User: A histidine on a strand, close to a run of valines, marks this site on a response regulatory domain-containing protein from Ignavibacteriota. The binder is a nanobody, numbered sequentially along its chain.

Target: MEILMNVIICTDSPILLNRLVTILSELSHLHVAGVTNTLDEAEAEIRKNNAQVFITAFHNIHKTVFKKLNGIKKNNSGLVVIVLTNNTAEQYLSQWKKAGADYVFDQAMHFTKLMDILAGFVYKNFLESLRSNYYDEKKPV

Starting nanobody: QVQLVESGGGLVQVGGSLRLSCVVSGSISDNNTMGWYRQAPGKRREMVADIFSNGKTVYAGSVKGRFTISRDNAKKTSYLQMNNVKPEDTGVYYCRLTEGYRYWGQGTQVTVSS

Backbone model:
């Protein structure tokens, strides 16, 4: 058995959701713990599952999306926010970053870079687990 | 100890229906994902359907519209309703539970005949 990194996905695209869940199921150390269709639902799922990673994508971008994303990031310290977008114009990329996105990727990509970044988080989480165990072993009672 | 036991597999005619069940025994978190995976001979195990603790579902494209996953949390059971089955649905169906750890059942054989 292995301890899994929890991921929440929020998207209004059933096709993108299917692709993401299928691809992420190949990573042995993470788990898609919940999926939502709206940002209003997403924060509850993030907290309920103690998620480390939040992946979100939308076809329609309203002003409220940036505000809602910023609220989620500010309210959940340590959450890694990944945005998948179909509009890579620099002003939109900048708006996502200002809203609190840690990574912004093109939805049309092969997800290789997404998978590499997630694998890096899994490795980092594993190292933190070893450090905690090492500290406990060095403090004999 | 958590155990997953599948049932309901067997022989089904093309175009027919079959319902698989997976009962979870042992202590589990309320925050879990239940799913069904399948493996045909000589192929990799593939996701068929997942159902999340909030009731949302995700399906493989090859089964969407024909299969339905559901869950009964009181009985700690997931169901896969397989309708309009095709020869390519033949394989061993595994249930999966994920709750910080990943658990698999032994699998149940589904064979679609002409």

How do they meet?

Advisor: That histidine, target H31, lies against binder T33 and T98. CDR2 covers the hydrophobic patch around target V21, V32 and V35, CDR1 reaches target K48, and CDR3 meets the target's N-terminus. All structures and binding effects here are computed, not measured, and may be mistaken. Each mutant is compared with the template, the best design so far.

User: What do K56→I in CDR2 and G100→R in CDR3 do?

Advisor: The ranking is essentially unchanged, so the template stays. I56 still touches target V35 but cannot make lysine's hydrogen bond to target N37. R100 loses glycine's backbone hydrogen bond with target L4. Either these bonds matter little or something offsets their loss.

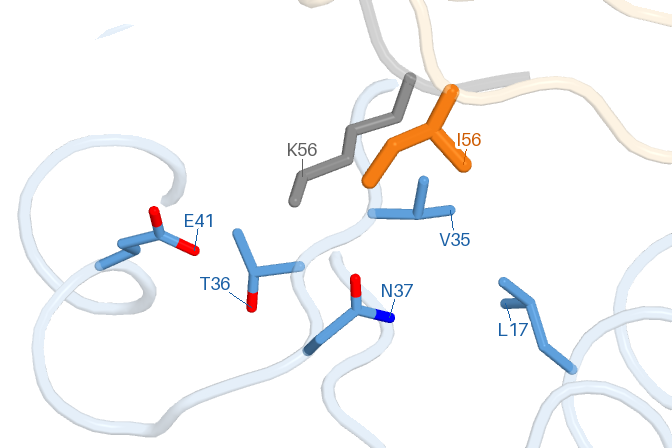
K56→I near target V35 and N37, with the old side chain gray, the new one orange and target residues blue. The close-ups each come from a single predicted structure, whose polar contacts are dashed; a bond that most other predictions lack is treated as absent in the text.

User: How about N31→S, S53→D, Y101→K and R102→Y?

Advisor: Predicted affinity decreases sharply, and no reliable complex emerges. The replacements put at risk the contacts of N31 and S53 with target K48, Y101's hold on the target's N-terminus, and R102's salt bridge to target E2. None can be singled out.

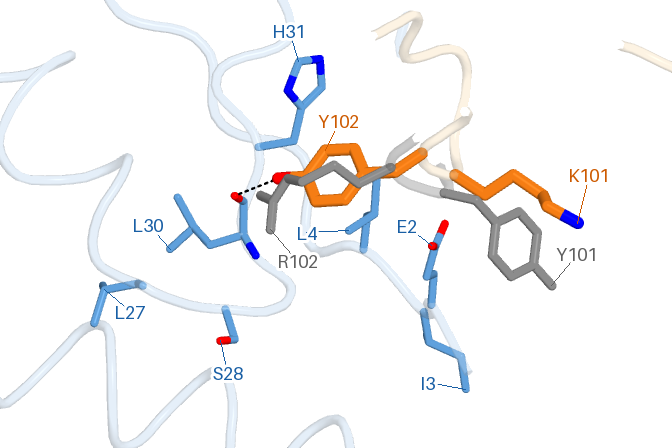
R102→Y and Y101→K near target E2, I3, L4 and L30.

User: And G100→R with R102→H?

Advisor: This mutant ranks better and becomes the template. H102 gives up the salt bridge to target E2, keeps the contact with target L4 and the hydrogen bond to the target's L30 backbone, and adds one to its S28 backbone. R100 only grazes the target. Elsewhere, binder T33, K56 and E99 gain polar links to target V32, E41 and H31, respectively. The compact histidine may suit this backbone-lined spot, though it is not tested alone.

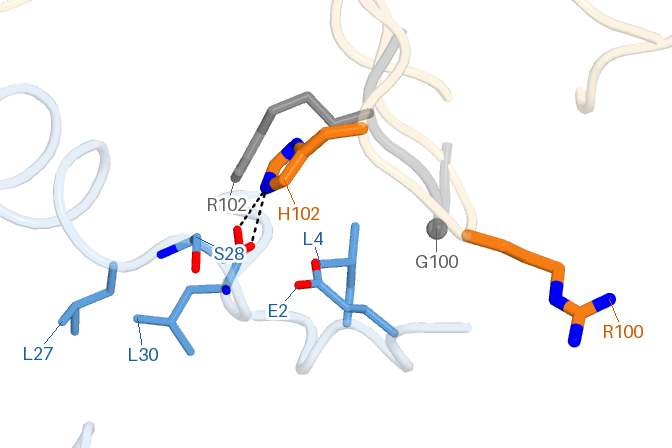
R102→H and G100→R near target E2, L4, S28 and L30.

User: What happens with F52→Y and V58→S in CDR2?

Advisor: The calculation strongly disfavors them and cannot place the binder with confidence. In the template, F52 lies over target V32, G34 and V35, and V58 meets target L17, N18 and V21. Both replacements bring a hydroxyl to a largely nonpolar surface, where it may lose water without finding a partner.

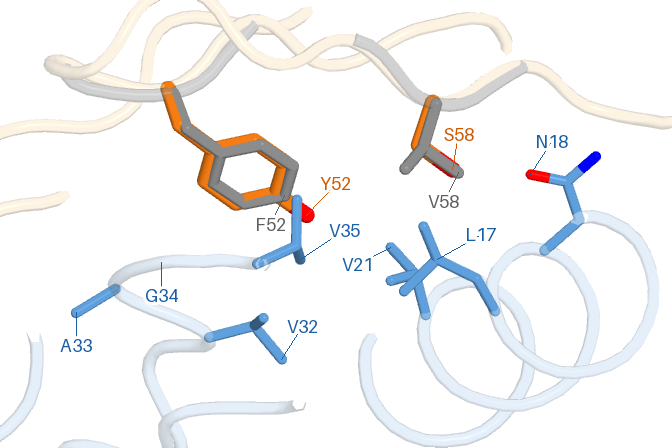
F52→Y and V58→S overlaid on the template's pose, near target L17, V21, V32 and V35.

User: What about R100→L and Y101→W in CDR3?

Advisor: The mutant ranks far lower. L100 restores the backbone hydrogen bond with target L4, and W101 touches target M1 and E2 as tyrosine does. Binder T33 loses its bond to the target's V32 backbone, but the contacts do not explain so large a drop.

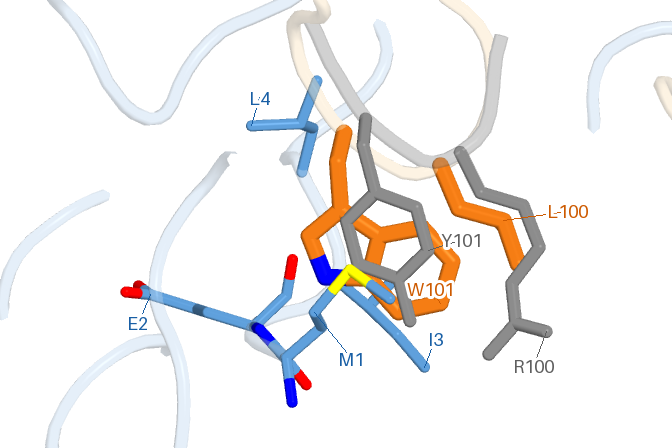
Y101→W and R100→L beside target M1 through L4.

User: How do N31→R and T33→S in CDR1 fare?

Advisor: Their predicted effect is negative. R31 still touches target K48, now placing like charges together, and loses asparagine's hydrogen bond to that residue's backbone. S33 keeps the bond to target H31 but not to the V32 backbone. The links from binder K56 and E99 to target E41 and H31 also disappear, suggesting a looser fit.

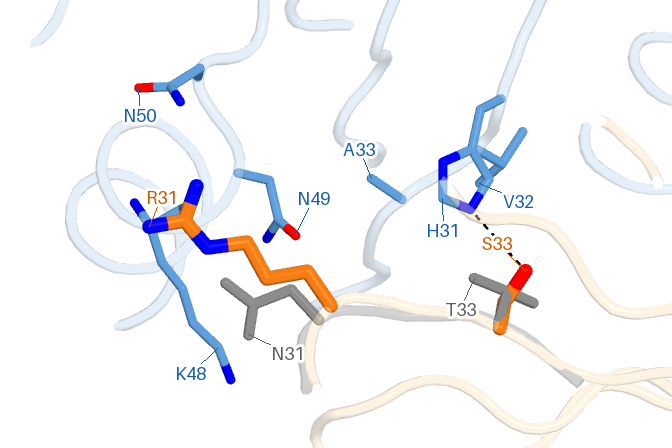
T33→S and N31→R near target H31, V32 and K48.

User: And V58→A in CDR2 with E99→A in CDR3?

Advisor: Predicted affinity increases, and both enter the template. A58 keeps target V21 while letting go of L17 and N18, and A99 loses the backbone bond to target H31. Several other polar links go, but binder N31 gains a hydrogen bond to target N49, and framework M47 meets target S25. Smaller side chains may let the binder settle differently, although either replacement could be responsible.

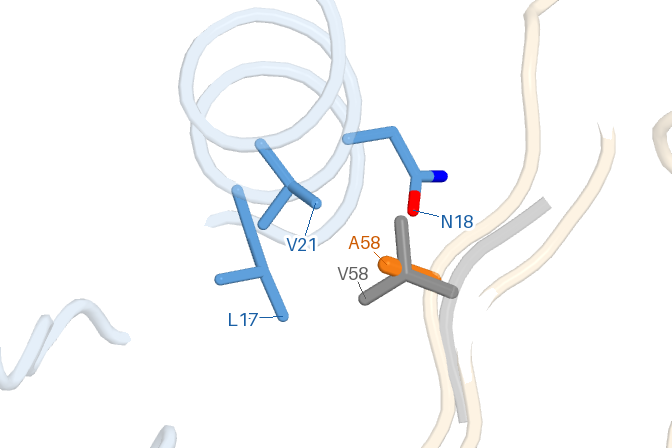
V58→A beside target L17, N18 and V21.

User: What comes of T57→A and A99→M?

Advisor: The predicted effect is neutral, and neither is kept. Binder position 57 only brushes target L17 and N18 with either side chain, and M99, like alanine, skims target L4. Both positions seem peripheral in this template.

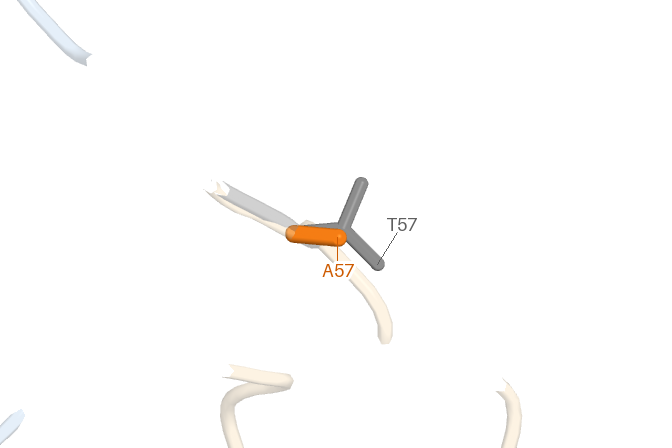
T57→A, with no target residue close enough to be drawn.

User: What about D30→S, K56→I, T57→A and Y101→I together?

Advisor: The calculation favors this mutant, which takes over as the template. I56 keeps target V35, a natural partner for a branched hydrophobic side chain, while losing T36 and N37. Position 30 has no lasting target contact before or after, and positions 57 and 101 stay marginal. Binder S53 and H102 lose hydrogen bonds to target K48 and S28. The contacts do not account for the gain, and K56→I and T57→A each appear earlier in neutral pairs.

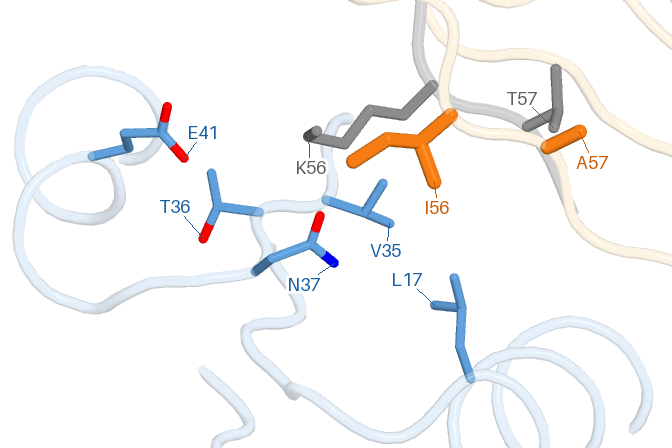
K56→I and T57→A near target L17, V35 and N37.

User: How does N31→E with T98→L do?

Advisor: It ranks much worse, with no dependable binding arrangement. In the template, N31 touches target K48 and hydrogen-bonds to N49, while T98 rests against target H31. Glutamate could in principle pair with the lysine, but its length and charge may disturb this spot, or leucine may crowd the histidine.

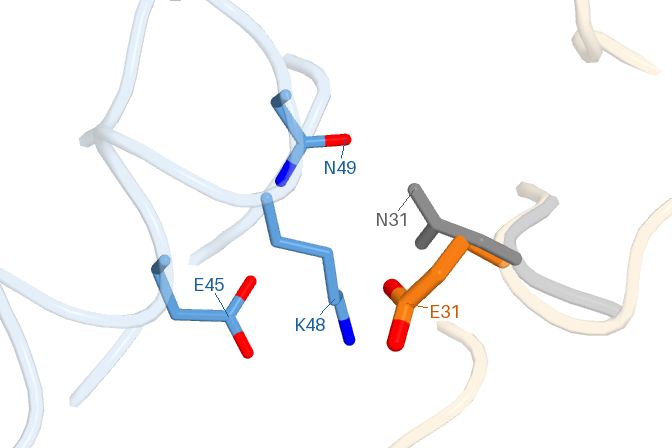
N31→E overlaid on the template's pose, near target E45, K48 and N49.

User: And F52→I with I56→W?

Advisor: Predicted affinity decreases steeply, and the docking becomes uncertain. F52 spans target V21, V32 and V35, with I56 also against V35. Both replacements are hydrophobic, so shape is the likelier problem: isoleucine lacks the broad ring, and tryptophan may be too bulky.

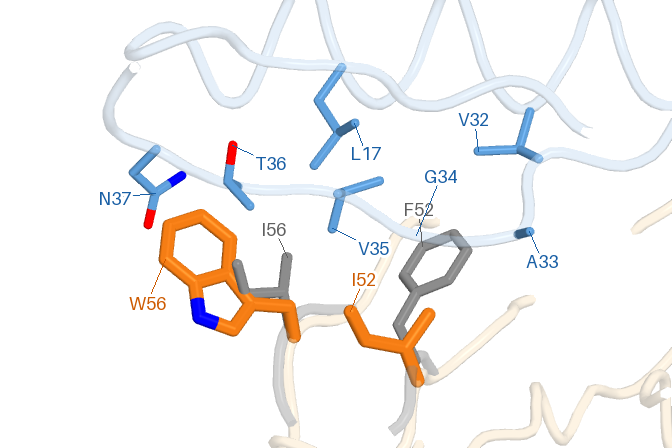
F52→I and I56→W overlaid on the template's pose, near target V32, G34 and V35.

User: What do I56→V, A58→N, R100→E and I101→V do?

Advisor: Their predicted effect is strongly negative, leaving no trustworthy pose. Valine shortens the side chain facing target V35, and asparagine brings a polar amide to target V21. Positions 100 and 101 hardly reach target L4 in the template, but the charge reversal at 100 could still matter near target E2.

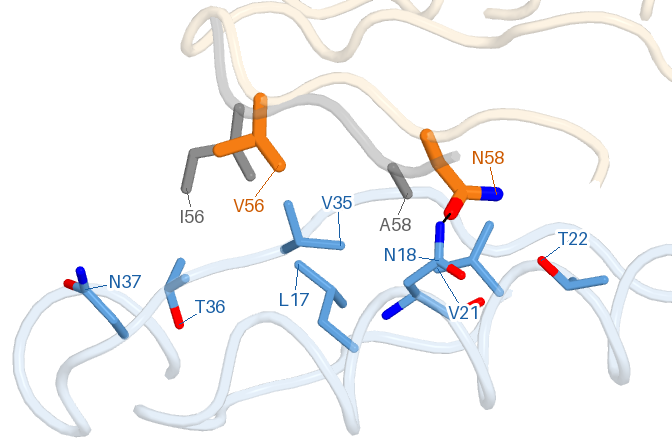
A58→N and I56→V near target L17, N18, V21 and V35.

User: How about I56→L, A58→L, R100→P and H102→T?

Advisor: This mutant ranks far lower, without a convincing complex. The leucines change the shapes presented to target V35 and V21, proline restricts the CDR3 backbone, and threonine removes the ring that meets target L4. Any of these could spoil the fit.

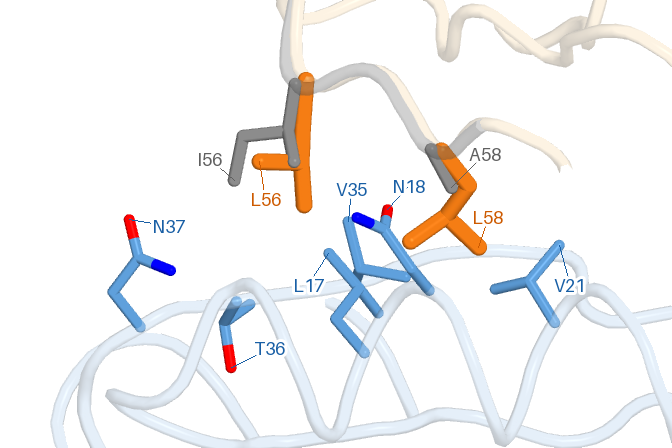
I56→L and A58→L overlaid on the template's pose, near target L17, V21 and V35.

User: What about N31→D and R96→N?

Advisor: The pair is heavily disfavored by the calculation, and the binder finds no settled position. Aspartate keeps asparagine's size but lacks its donor group, which may matter for the bond to target N49. R96 has only slight contact with target H31, though it could help support CDR3.

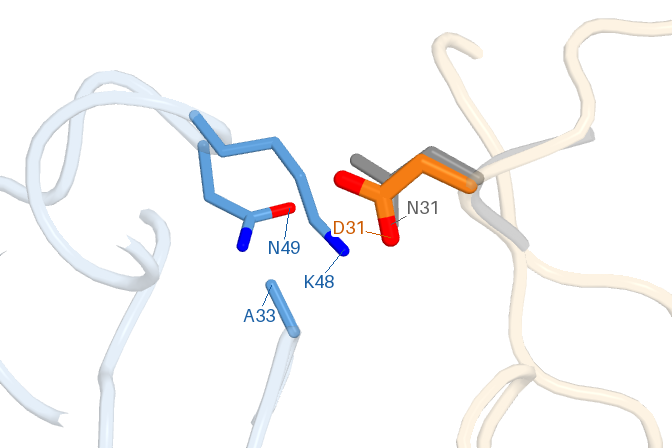
N31→D overlaid on the template's pose, near target A33, K48 and N49.

User: And N31→S with T33→S?

Advisor: The mutant ranks worse, so the template stands. S31 preserves the contacts with target K48 and N49. S33 still hydrogen-bonds to target H31 but no longer nestles against it, and binder F52 trades target V21 for A33 and G34. Both mutants containing T33→S lose ground, which suggests threonine's methyl group helps, although position 31 changes in each too.

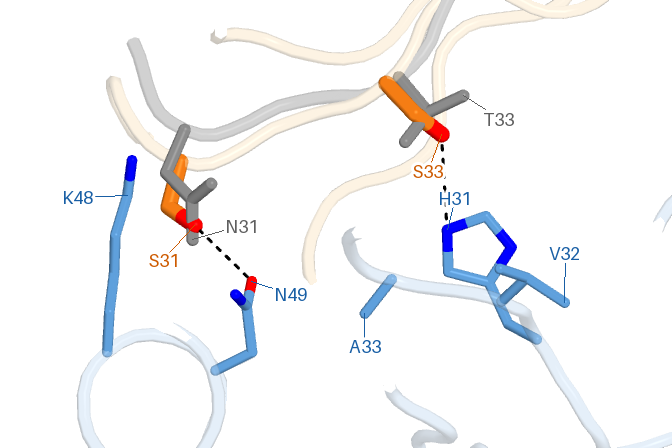
N31→S and T33→S near target H31, K48 and N49.

User: Which design is best overall, and what does this target want?

Advisor: The best carries D30→S, K56→I, T57→A, V58→A, E99→A, G100→R, Y101→I and R102→H. It ranks far better than the start, with a confidently modelled interface.

Final nanobody: QVQLVESGGGLVQVGGSLRLSCVVSGSISSNNTMGWYRQAPGKRREMVADIFSNGIAAYAGSVKGRFTISRDNAKKTSYLQMNNVKPEDTGVYYCRLTARIHYWGQGTQVTVSS

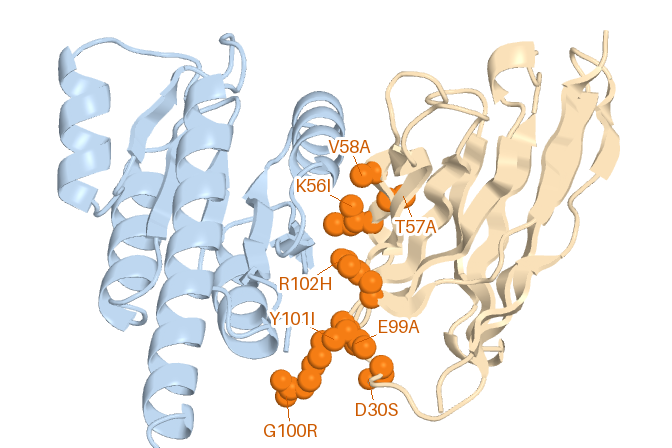
The final complex, with the target pale blue, the binder pale orange and side chains that differ from the start as orange spheres.

The predictions favor a closely fitted nonpolar core: binder F52 across target V21, V32 and V35, I56 against V35, a small A58 against V21, and M47 along the helix bearing V21, T22 and S25. Polar anchors surround it, with binder N54 bonding to the target's V35 backbone and the binder's Y59 backbone to target N18. The calculation also prefers threonines at binder 33 and 98 against target H31, a neutral asparagine at 31 beside target K48 and N49, and histidine at 102 against target L4. Binder positions 57 and 99 look more tolerant.

Mutants with polar groups at binder 52 or 58, extra bulk at 56 or 58, a charge at 31, or serine at 33 are all disfavored. Because these replacements never come alone, they are patterns to avoid, with the individual causes unresolved.